# Substitutions at an antibody interface with a cold-shock domain

The target was a cold-shock DNA-binding domain protein.

Target sequence: MFKNTVLKMGRVKWYDQAEGYGVISPVDGSDEIYVSRRAIANTKNKSLNEGQNVEFSIYRSSHGLSAADVIAF

Starting antibody Fv: VH: EVQLVQSGAEVKKPGSSVKVSCKASGYTFSSHRMSWVRQAPGQGLEWMGEIIPGYDITYYAQKFQGRVTITADESTSTAYMELSSLRSEDTAVYYCARYVISEFSFDYWGQGTLVTVSS VL: NFMLTQPHSVSESPGKTVTISCTRSSGSFSRFGVQWYQQRPGSAPTTVIYRGNKRPSGVPDRFSGSIDSSSNSASLTISGLKTEDEADYYCQSLDISVYRHVFGGGTKLTVL

Backbone model:
Amino acid sequence: MFKNTVLKMGRVKWYDQAEGYGVISPVDGSDEIYVSRRAIANTKNKSLNEGQNVEFSIYRSSHGLSAADVIAF
Amino acid sequence: EVQLVQSGAEVKKPGSSVKVSCKASGYTFSSHRMSWVRQAPGQGLEWMGEIIPGYDITYYAQKFQGRVTITADESTSTAYMELSSLRSEDTAVYYCARYVISEFSFDYWGQGTLVTVSS
Amino acid sequence: NFMLTQPHSVSESPGKTVTISCTRSSGSFSRFGVQWYQQRPGSAPTTVIYRGNKRPSGVPDRFSGSIDSSSNSASLTISGLKTEDEADYYCQSLDISVYRHVFGGGTKLTVL
Repeated sequence: MFKNTVLKMGRVKWYDQAEGYGVISPVDGSDEIYVSRRAIANTKNKSLNEGQNVEFSIYRSSHGLSAADVIAF
Repeated sequence: EVQLVQSGAEVKKPGSSVKVSCKASGYTFSSHRMSWVRQAPGQGLEWMGEIIPGYDITYYAQKFQGRVTITADESTSTAYMELSSLRSEDTAVYYCARYVISEFSFDYWGQGTLVTVSS
Repeated sequence: NFMLTQPHSVSESPGKTVTISCTRSSGSFSRFGVQWYQQRPGSAPTTVIYRGNKRPSGVPDRFSGSIDSSSNSASLTISGLKTEDEADYYCQSLDISVYRHVFGGGTKLTVL
């Protein structure tokens, strides 16, 4: 029995609180990825700061490819 | 030192297909998305589609859905755009362009490939 | 789906200031929502403004960008106009909801 999770480590390149989205740079050198407010799991304000380290998974929907289950530390 | 070098000009008959290549160098190919944008003579820029090479995921403009196929070969750092069922209105310069997500911009463009469709 | 509308052409004298508009047909620009490209004849486009108002390295500071959300309009402003600025200019925006890039129709800038 497997849970299919692809966990990546990254750094917040920028996040805009007013727009409710930003970009994560994966540590492994793979492509930058969008992050939305809804995807932020562990912050009270559902917000990120530039330079924060994050753990995340990749989510594909009919509307695009983005980060999911984002945990800042 | 980033370069995008495209295949040479082509002359095609209506109803045929064309496949344009775009060889990338000077960066890790899978670290960026690649779009295809065309420009008919005297006309504006028209986005056709985009590939995420590391995931082999593609997006297509609705206008080209069903006629365009965008692929990538990571081993050769090369993206491809194939347009089928060519018509005279497909005469255009076809560009590959590297997309930077954090900048929302196309920062490097290939030199362009002229495709002429004539009866 | 939205469209971006630009004037077909603009002209101005050397040393003066020109503004090229880009109007979004529906919805609103985000404050990062517009990029501007310069294209000289026979050449590929090059970025002059990204994320609304940022300049890539090597682009002179006489190029500036702005977004007016209330009028749903973006502007490229070129001050101290030089003859080498004569080119076609395109605005572009990403429709993230359906993931497509939208270009304006382009503006021919003539420097007289």

All structures and effects on binding described here came from computational prediction, not from laboratory measurement.

## Heavy-chain contacts with target Leu65 and Asp31

With H:Y55R in CDR-H2, the target was predicted to be held far more weakly (H: and L: mark the antibody's heavy and light chains, target residues have no prefix, and each chain is numbered sequentially). H:Tyr55 had rested against Leu65, whereas the arginine design could not be placed reliably on the target. A flexible, charged side chain probably made a poor replacement for a ring beside this leucine. The starting sequence remained the working design.

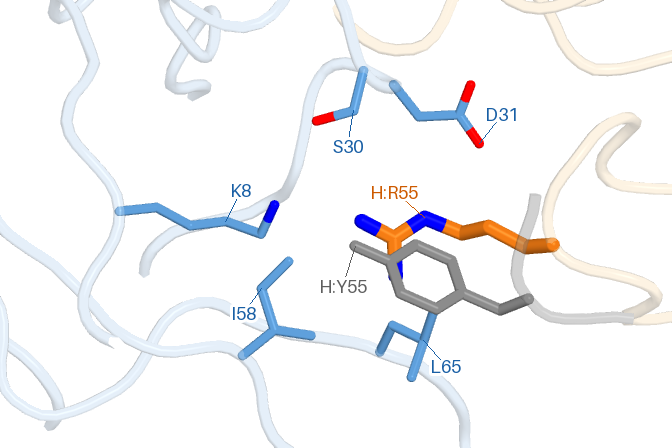
H:Y55R is shown with the old side chain in gray, the new one in orange, and target Lys8, Ser30, Asp31, Ile58 and Leu65 in blue. Here and below, any dashes link polar atoms that lie close in one sampled model; only those that persist from model to model count as bonds in the text.

Given H:R33L in CDR-H1, predicted binding dropped sharply. H:Arg33 had formed a salt bridge with Asp31, which leucine cannot supply. No dependable structure emerged, but loss of that charge pair was the likely cause, and arginine was retained.

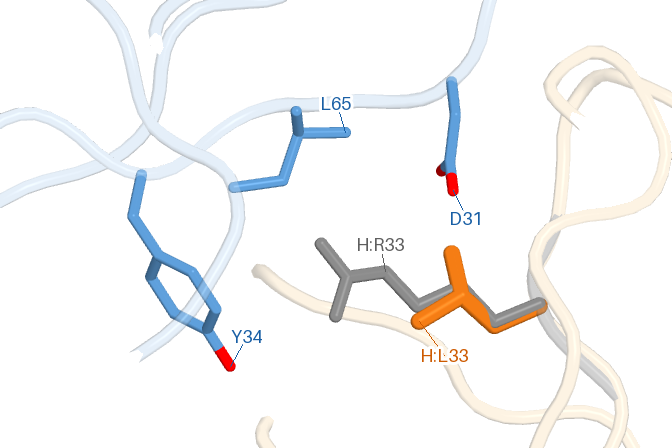
H:R33L is overlaid on the earlier design's pose, with target Asp31, Tyr34 and Leu65.

## Around target Tyr34 and Glu32

The complex bearing L:I96F in CDR-L3 was predicted to be tighter than that of the working design. L:Ile96 had only grazed Tyr34 and His63, while phenylalanine packed against Tyr34 and made a backbone hydrogen bond to His63. L:Leu94 also reached Tyr34, and H:Tyr59 gained hydrogen bonds to the backbone of Ser61 and Gly64. The larger ring appeared to fill loosely packed space, and the substitution was carried forward.

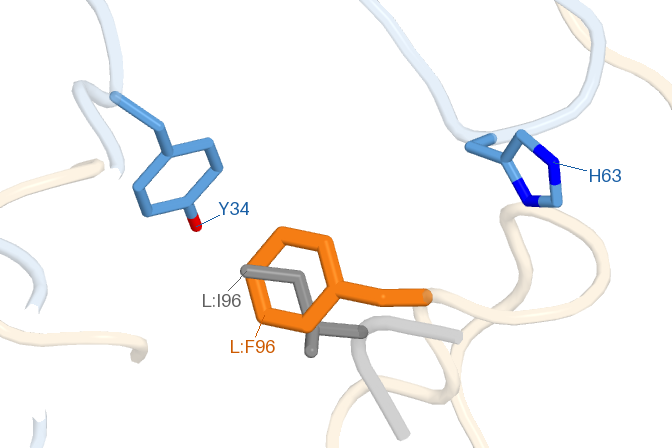
L:I96F is shown beside target Tyr34 and His63.

Applied together to the working design, H:Y59F and H:S102N strongly disfavored binding in the prediction. In CDR-H2, phenylalanine removed the hydroxyl that had bonded to the backbone of Ser61 and Gly64. In CDR-H3, H:Ser102 had hydrogen-bonded to Lys13 and Glu32, touched Val23, and made backbone bonds to Trp14 and Glu32, a network that asparagine may have crowded. The new pose was uncertain and neither substitution could be blamed alone. Both were dropped.

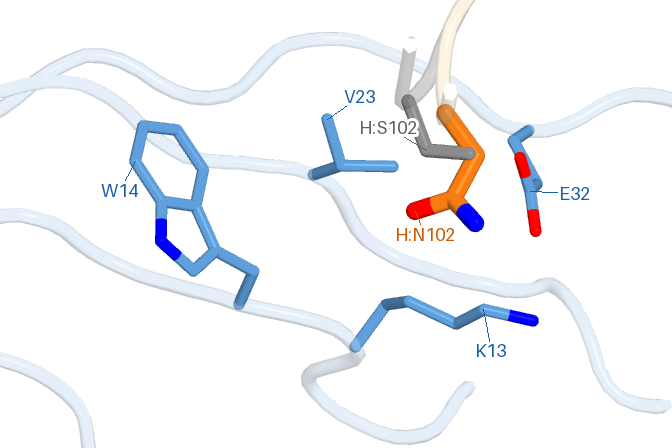
H:S102N is shown among target Lys13, Trp14, Val23 and Glu32.

Binding was modelled for H:I101V in CDR-H3, which helped greatly. Valine kept the isoleucine's contacts with Val23, Glu32 and Tyr34, and added packing on Ile33 and a backbone hydrogen bond to Tyr34. H:Arg33, H:Ile52 and H:Tyr55 also gained contacts with Asp31. Trimming a methyl group probably let the loop settle closer to the target's strands. This became the working design.

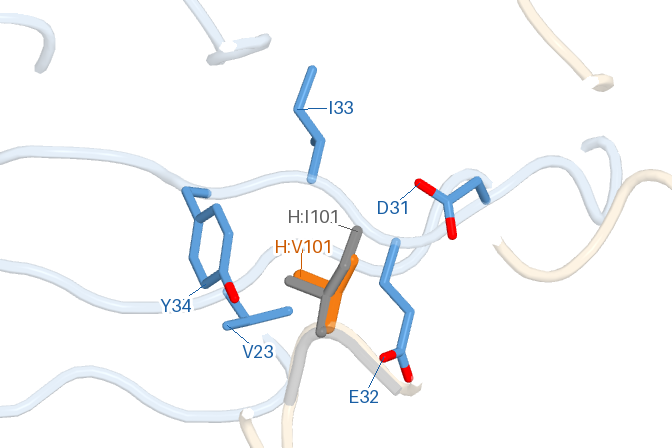
H:I101V is shown with target Val23, Asp31, Glu32, Ile33 and Tyr34.

## The light-chain loops

For L:F32L in CDR-L1, the prediction was no real difference in affinity. Leucine touched Trp14, Asp16, Glu19 and Tyr21 just as phenylalanine had, and L:Ser30 gained a hydrogen bond to Glu19. Hydrophobic bulk seemed sufficient here, with or without a ring. The working design kept phenylalanine.

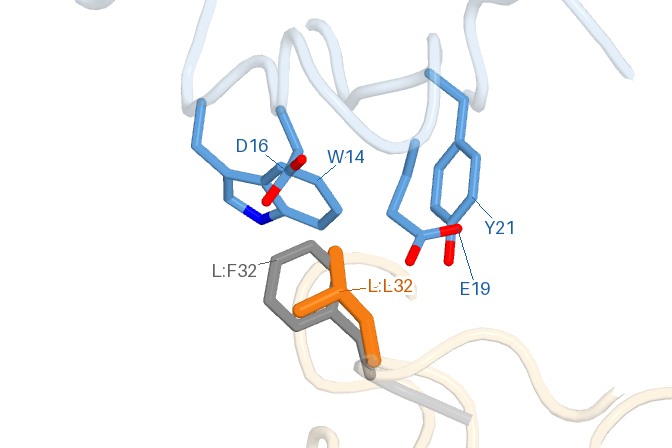
L:F32L is shown against target Trp14, Asp16, Glu19 and Tyr21.

With L:Y99W in CDR-L3, the target was expected to be held more weakly. Both rings lay against His63 and Gly64, but tryptophan also reached Tyr34, and the hydrogen bond between backbones moved from Ser62 to His63. Meanwhile, H:Ser30 lost a backbone bond with Asp31, H:Arg33 its packing on Asp31, and H:Val101 its contact with Ile33. The bulkier ring may have shifted the fit at the heavy chain's expense, and it was not kept.

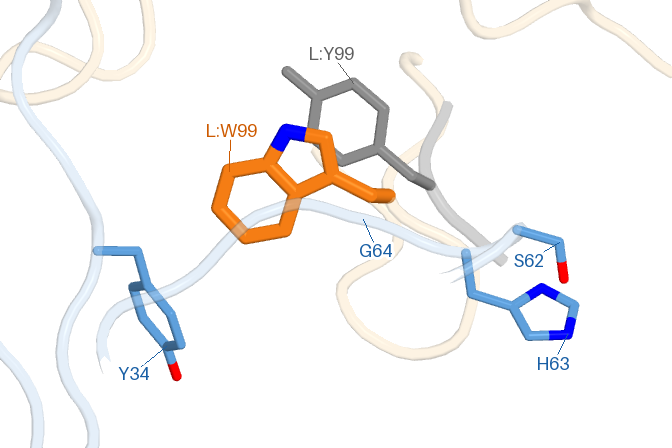
L:Y99W is shown near target Tyr34, Ser62, His63 and Gly64.

Given L:R31K in CDR-L1, computed binding stayed about level. Arginine had formed salt bridges with Asp16 and Glu19. Lysine kept only the first, although it still touched Glu19 and retained the backbone bond to it. L:Phe32 lost its Glu19 contact. The second salt bridge therefore seemed dispensable, but arginine stayed in place.

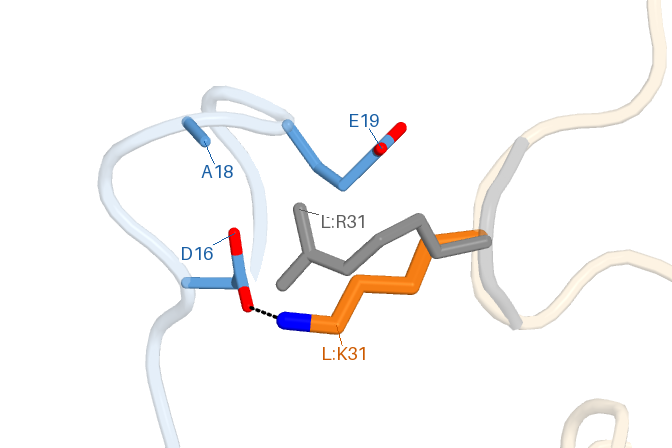
L:R31K is shown with target Asp16, Ala18 and Glu19.

## The CDR-H3 and CDR-H2 surfaces

The complex bearing H:Y99R and H:S102Y, both in CDR-H3, was predicted to be far looser than that of the working design. H:Tyr99 had hydrogen-bonded to Tyr34, and H:Ser102 had sat among Lys13, Trp14, Val23 and Glu32. No reliable pose was obtained. The added charge, the large ring in the serine's place, or both could have been responsible, and neither was adopted.

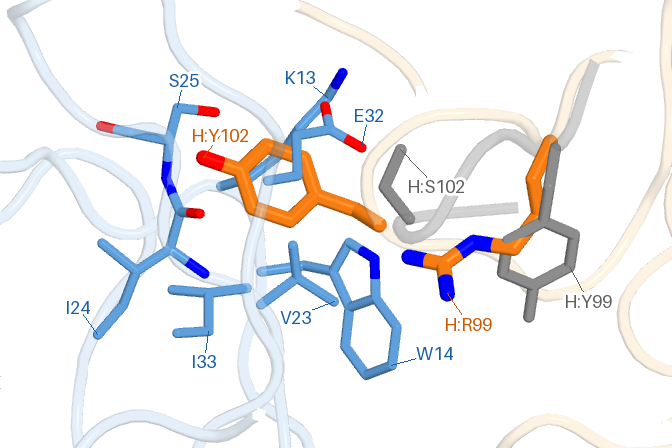
H:S102Y and H:Y99R are overlaid on the earlier design's pose, with target residues including Lys13, Trp14, Val23 and Glu32.

Applied to the working design, H:V101H with L:V98H heavily disfavored modelled binding. H:Val101 had fitted against Val23, Glu32, Ile33 and Tyr34, whereas L:Val98 in CDR-L3 had merely brushed Ser62. The larger, polar residue at H:101 was thus the likelier cause, although the substitutions were not separated and the new contacts could not be assigned. Both valines were retained.

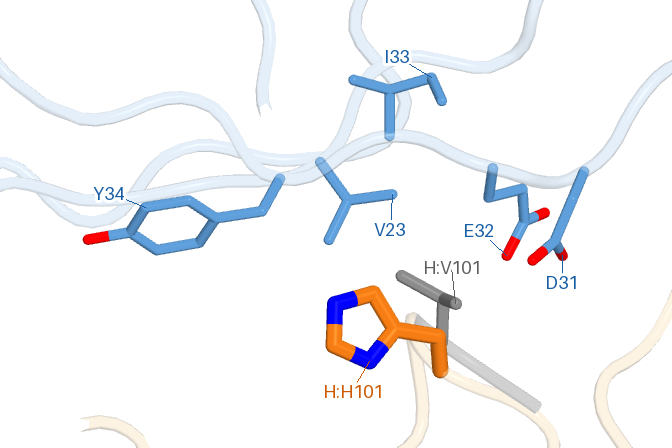
H:V101H is shown with target Val23, Asp31, Glu32, Ile33 and Tyr34.

Binding was computed for H:I57P in CDR-H2, which hurt it severely. Isoleucine had packed against Arg60 and Leu65, and the proline design gave no trustworthy complex. Proline may have both reduced that packing and distorted the loop backbone. The design was set aside.

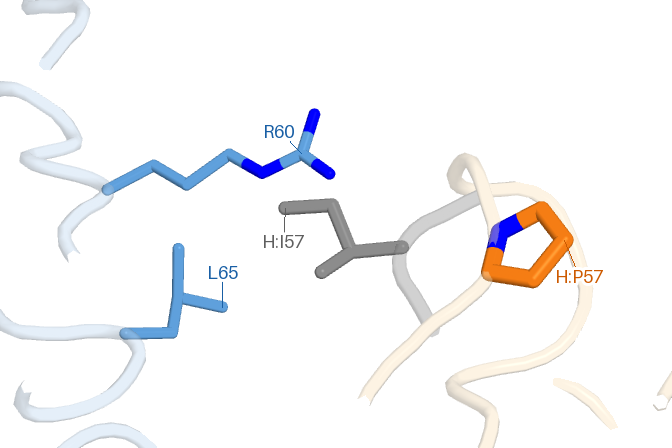
H:I57P is overlaid on the earlier design's pose, beside target Arg60 and Leu65.

For H:Y55W, the expected affinity was essentially unchanged. In the working design, tyrosine contacted Lys8, Asp31, Ile58 and Leu65 and hydrogen-bonded to Ser30 and the Asp31 backbone. Tryptophan instead lay against Asn4, Lys8 and Ile58 without those bonds, and L:Phe32 lost contact with Glu19. Taken with the arginine result, this suggested that an aromatic surface mattered more than particular hydrogen bonds. Tyrosine was kept.

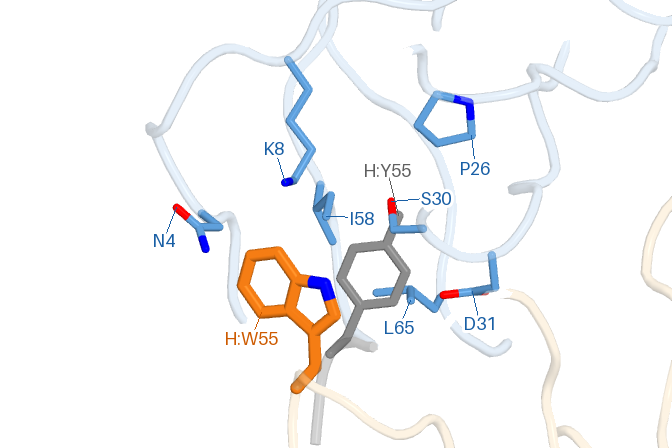
H:Y55W is shown with target residues including Asn4, Lys8, Ser30, Asp31, Ile58 and Leu65.

## Around target Tyr21 and Trp14

With L:S30T in CDR-L1, the target was predicted to be held about equally tightly. Threonine preserved the serine's hydrogen bond to Tyr21 and added packing on Glu19 and Tyr21. Lost contacts between H:Tyr55 and Asp31 and between L:Phe32 and Glu19 may have offset this. The working design was unchanged.

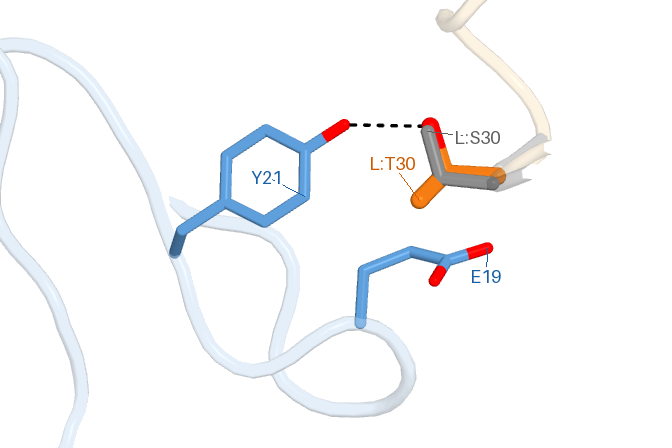
L:S30T is shown beside target Glu19 and Tyr21.

Given H:S102L, modelled binding fell steeply. Leucine could not reproduce the serine's side-chain hydrogen bonds to Lys13 and Glu32, and no well-defined pose resulted. This design isolated the position and, in keeping with the paired asparagine and tyrosine designs, pointed to a need for a small polar residue. Serine remained.

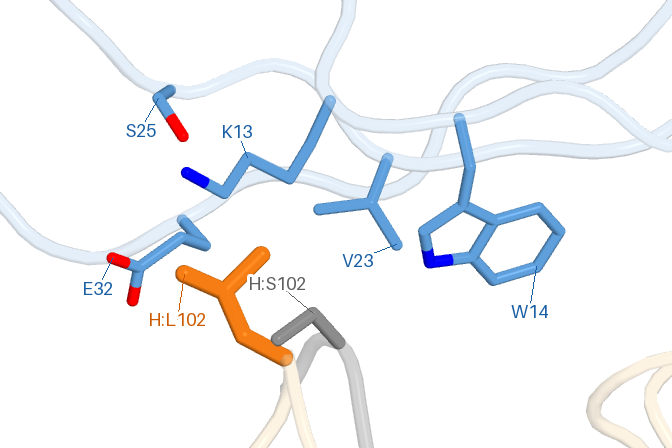
H:S102L is shown among target Lys13, Trp14, Val23, Ser25 and Glu32.

The complex bearing H:G54F and H:F104M was predicted to be tighter than that of the working design. In CDR-H2, H:Gly54 had made no consistent contact, whereas phenylalanine lay on the target loop at Gly29 and Ser30. In CDR-H3, methionine kept the former ring's contacts with Trp14, Tyr21 and Tyr34. H:Tyr55 gained a hydrogen bond to Lys8 and packing on Ser30, and L:Ser30 reached Glu19, while H:Ser30, H:Ile52 and H:Tyr55 lost contacts with Asp31. The gain could have reflected the added loop coverage, a more adaptable fit by methionine, or both. The pair was carried forward.

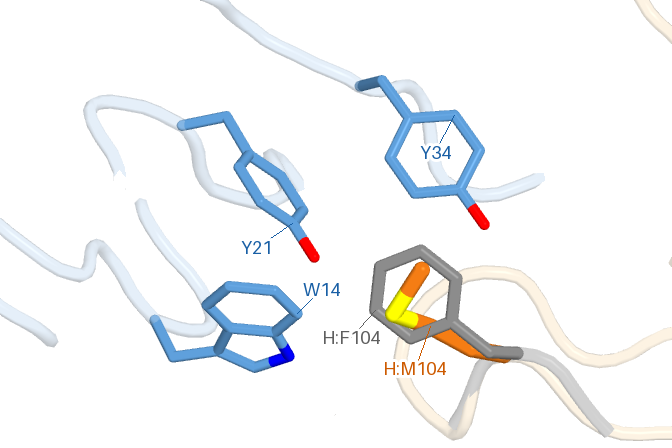
H:F104M is shown against target Trp14, Tyr21 and Tyr34.

Applied to this working design, L:S30I was predicted to be roughly neutral for binding. Isoleucine still touched Glu19 and exchanged the hydrogen bond to Tyr21 for packing. L:Arg31 gained a backbone bond to Tyr21 but lost its Glu19 salt bridge, and L:Phe32 lost contact with Trp14 and Asp16. The hydroxyl thus appeared unnecessary, but the substitution was not adopted.

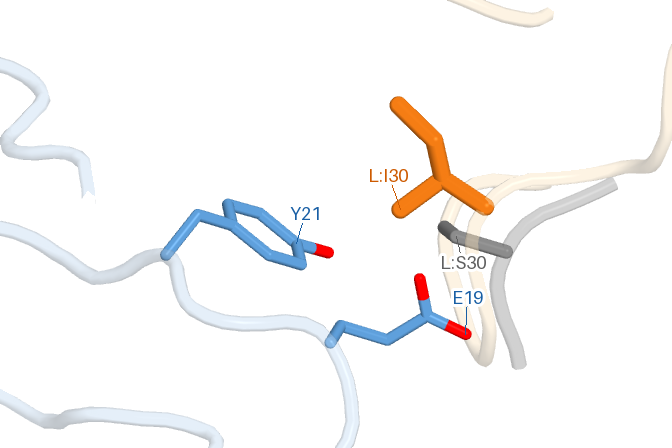
L:S30I is shown beside target Glu19 and Tyr21.

## The interface as a whole

The best design combined L:I96F, H:I101V, H:G54F and H:F104M. It was predicted to bind far better than the starting antibody, with a confidently modelled interface.

Final antibody Fv: VH: EVQLVQSGAEVKKPGSSVKVSCKASGYTFSSHRMSWVRQAPGQGLEWMGEIIPFYDITYYAQKFQGRVTITADESTSTAYMELSSLRSEDTAVYYCARYVVSEMSFDYWGQGTLVTVSS VL: NFMLTQPHSVSESPGKTVTISCTRSSGSFSRFGVQWYQQRPGSAPTTVIYRGNKRPSGVPDRFSGSIDSSSNSASLTISGLKTEDEADYYCQSLDFSVYRHVFGGGTKLTVL

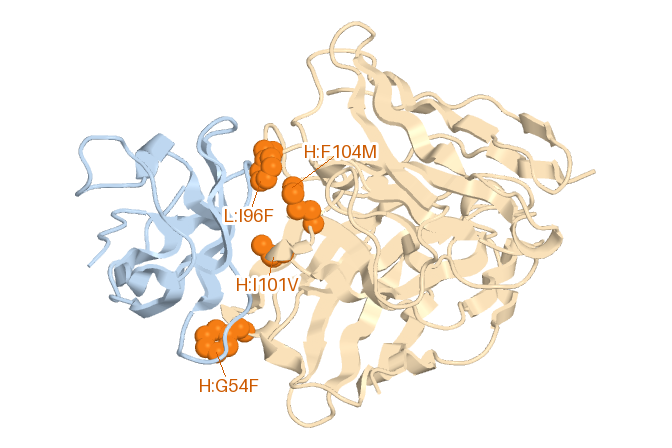
The final complex is shown with the target in pale blue, the antibody in pale orange, and side chains that differ from the start as orange spheres.

Against the target's strands, the predictions favored compact CDR-H3 residues: valine at H:101 beside Val23, Ile33 and Tyr34, and serine at H:102 bonded to Glu32. Around these, they favored H:Arg33 paired with Asp31, an aromatic ring at H:55, isoleucine at H:57 against Arg60 and Leu65, and phenylalanine at L:96 against Tyr34. Phenylalanine at H:54 and methionine at H:104 were favored as a pair. CDR-L1 was more permissive, accepting serine, threonine or isoleucine at L:30, arginine or lysine at L:31, and phenylalanine or leucine at L:32. The predictions argued against larger residues at H:101 or H:102, leucine in place of the H:33 charge, arginine at H:55, proline at H:57 and tryptophan at L:99.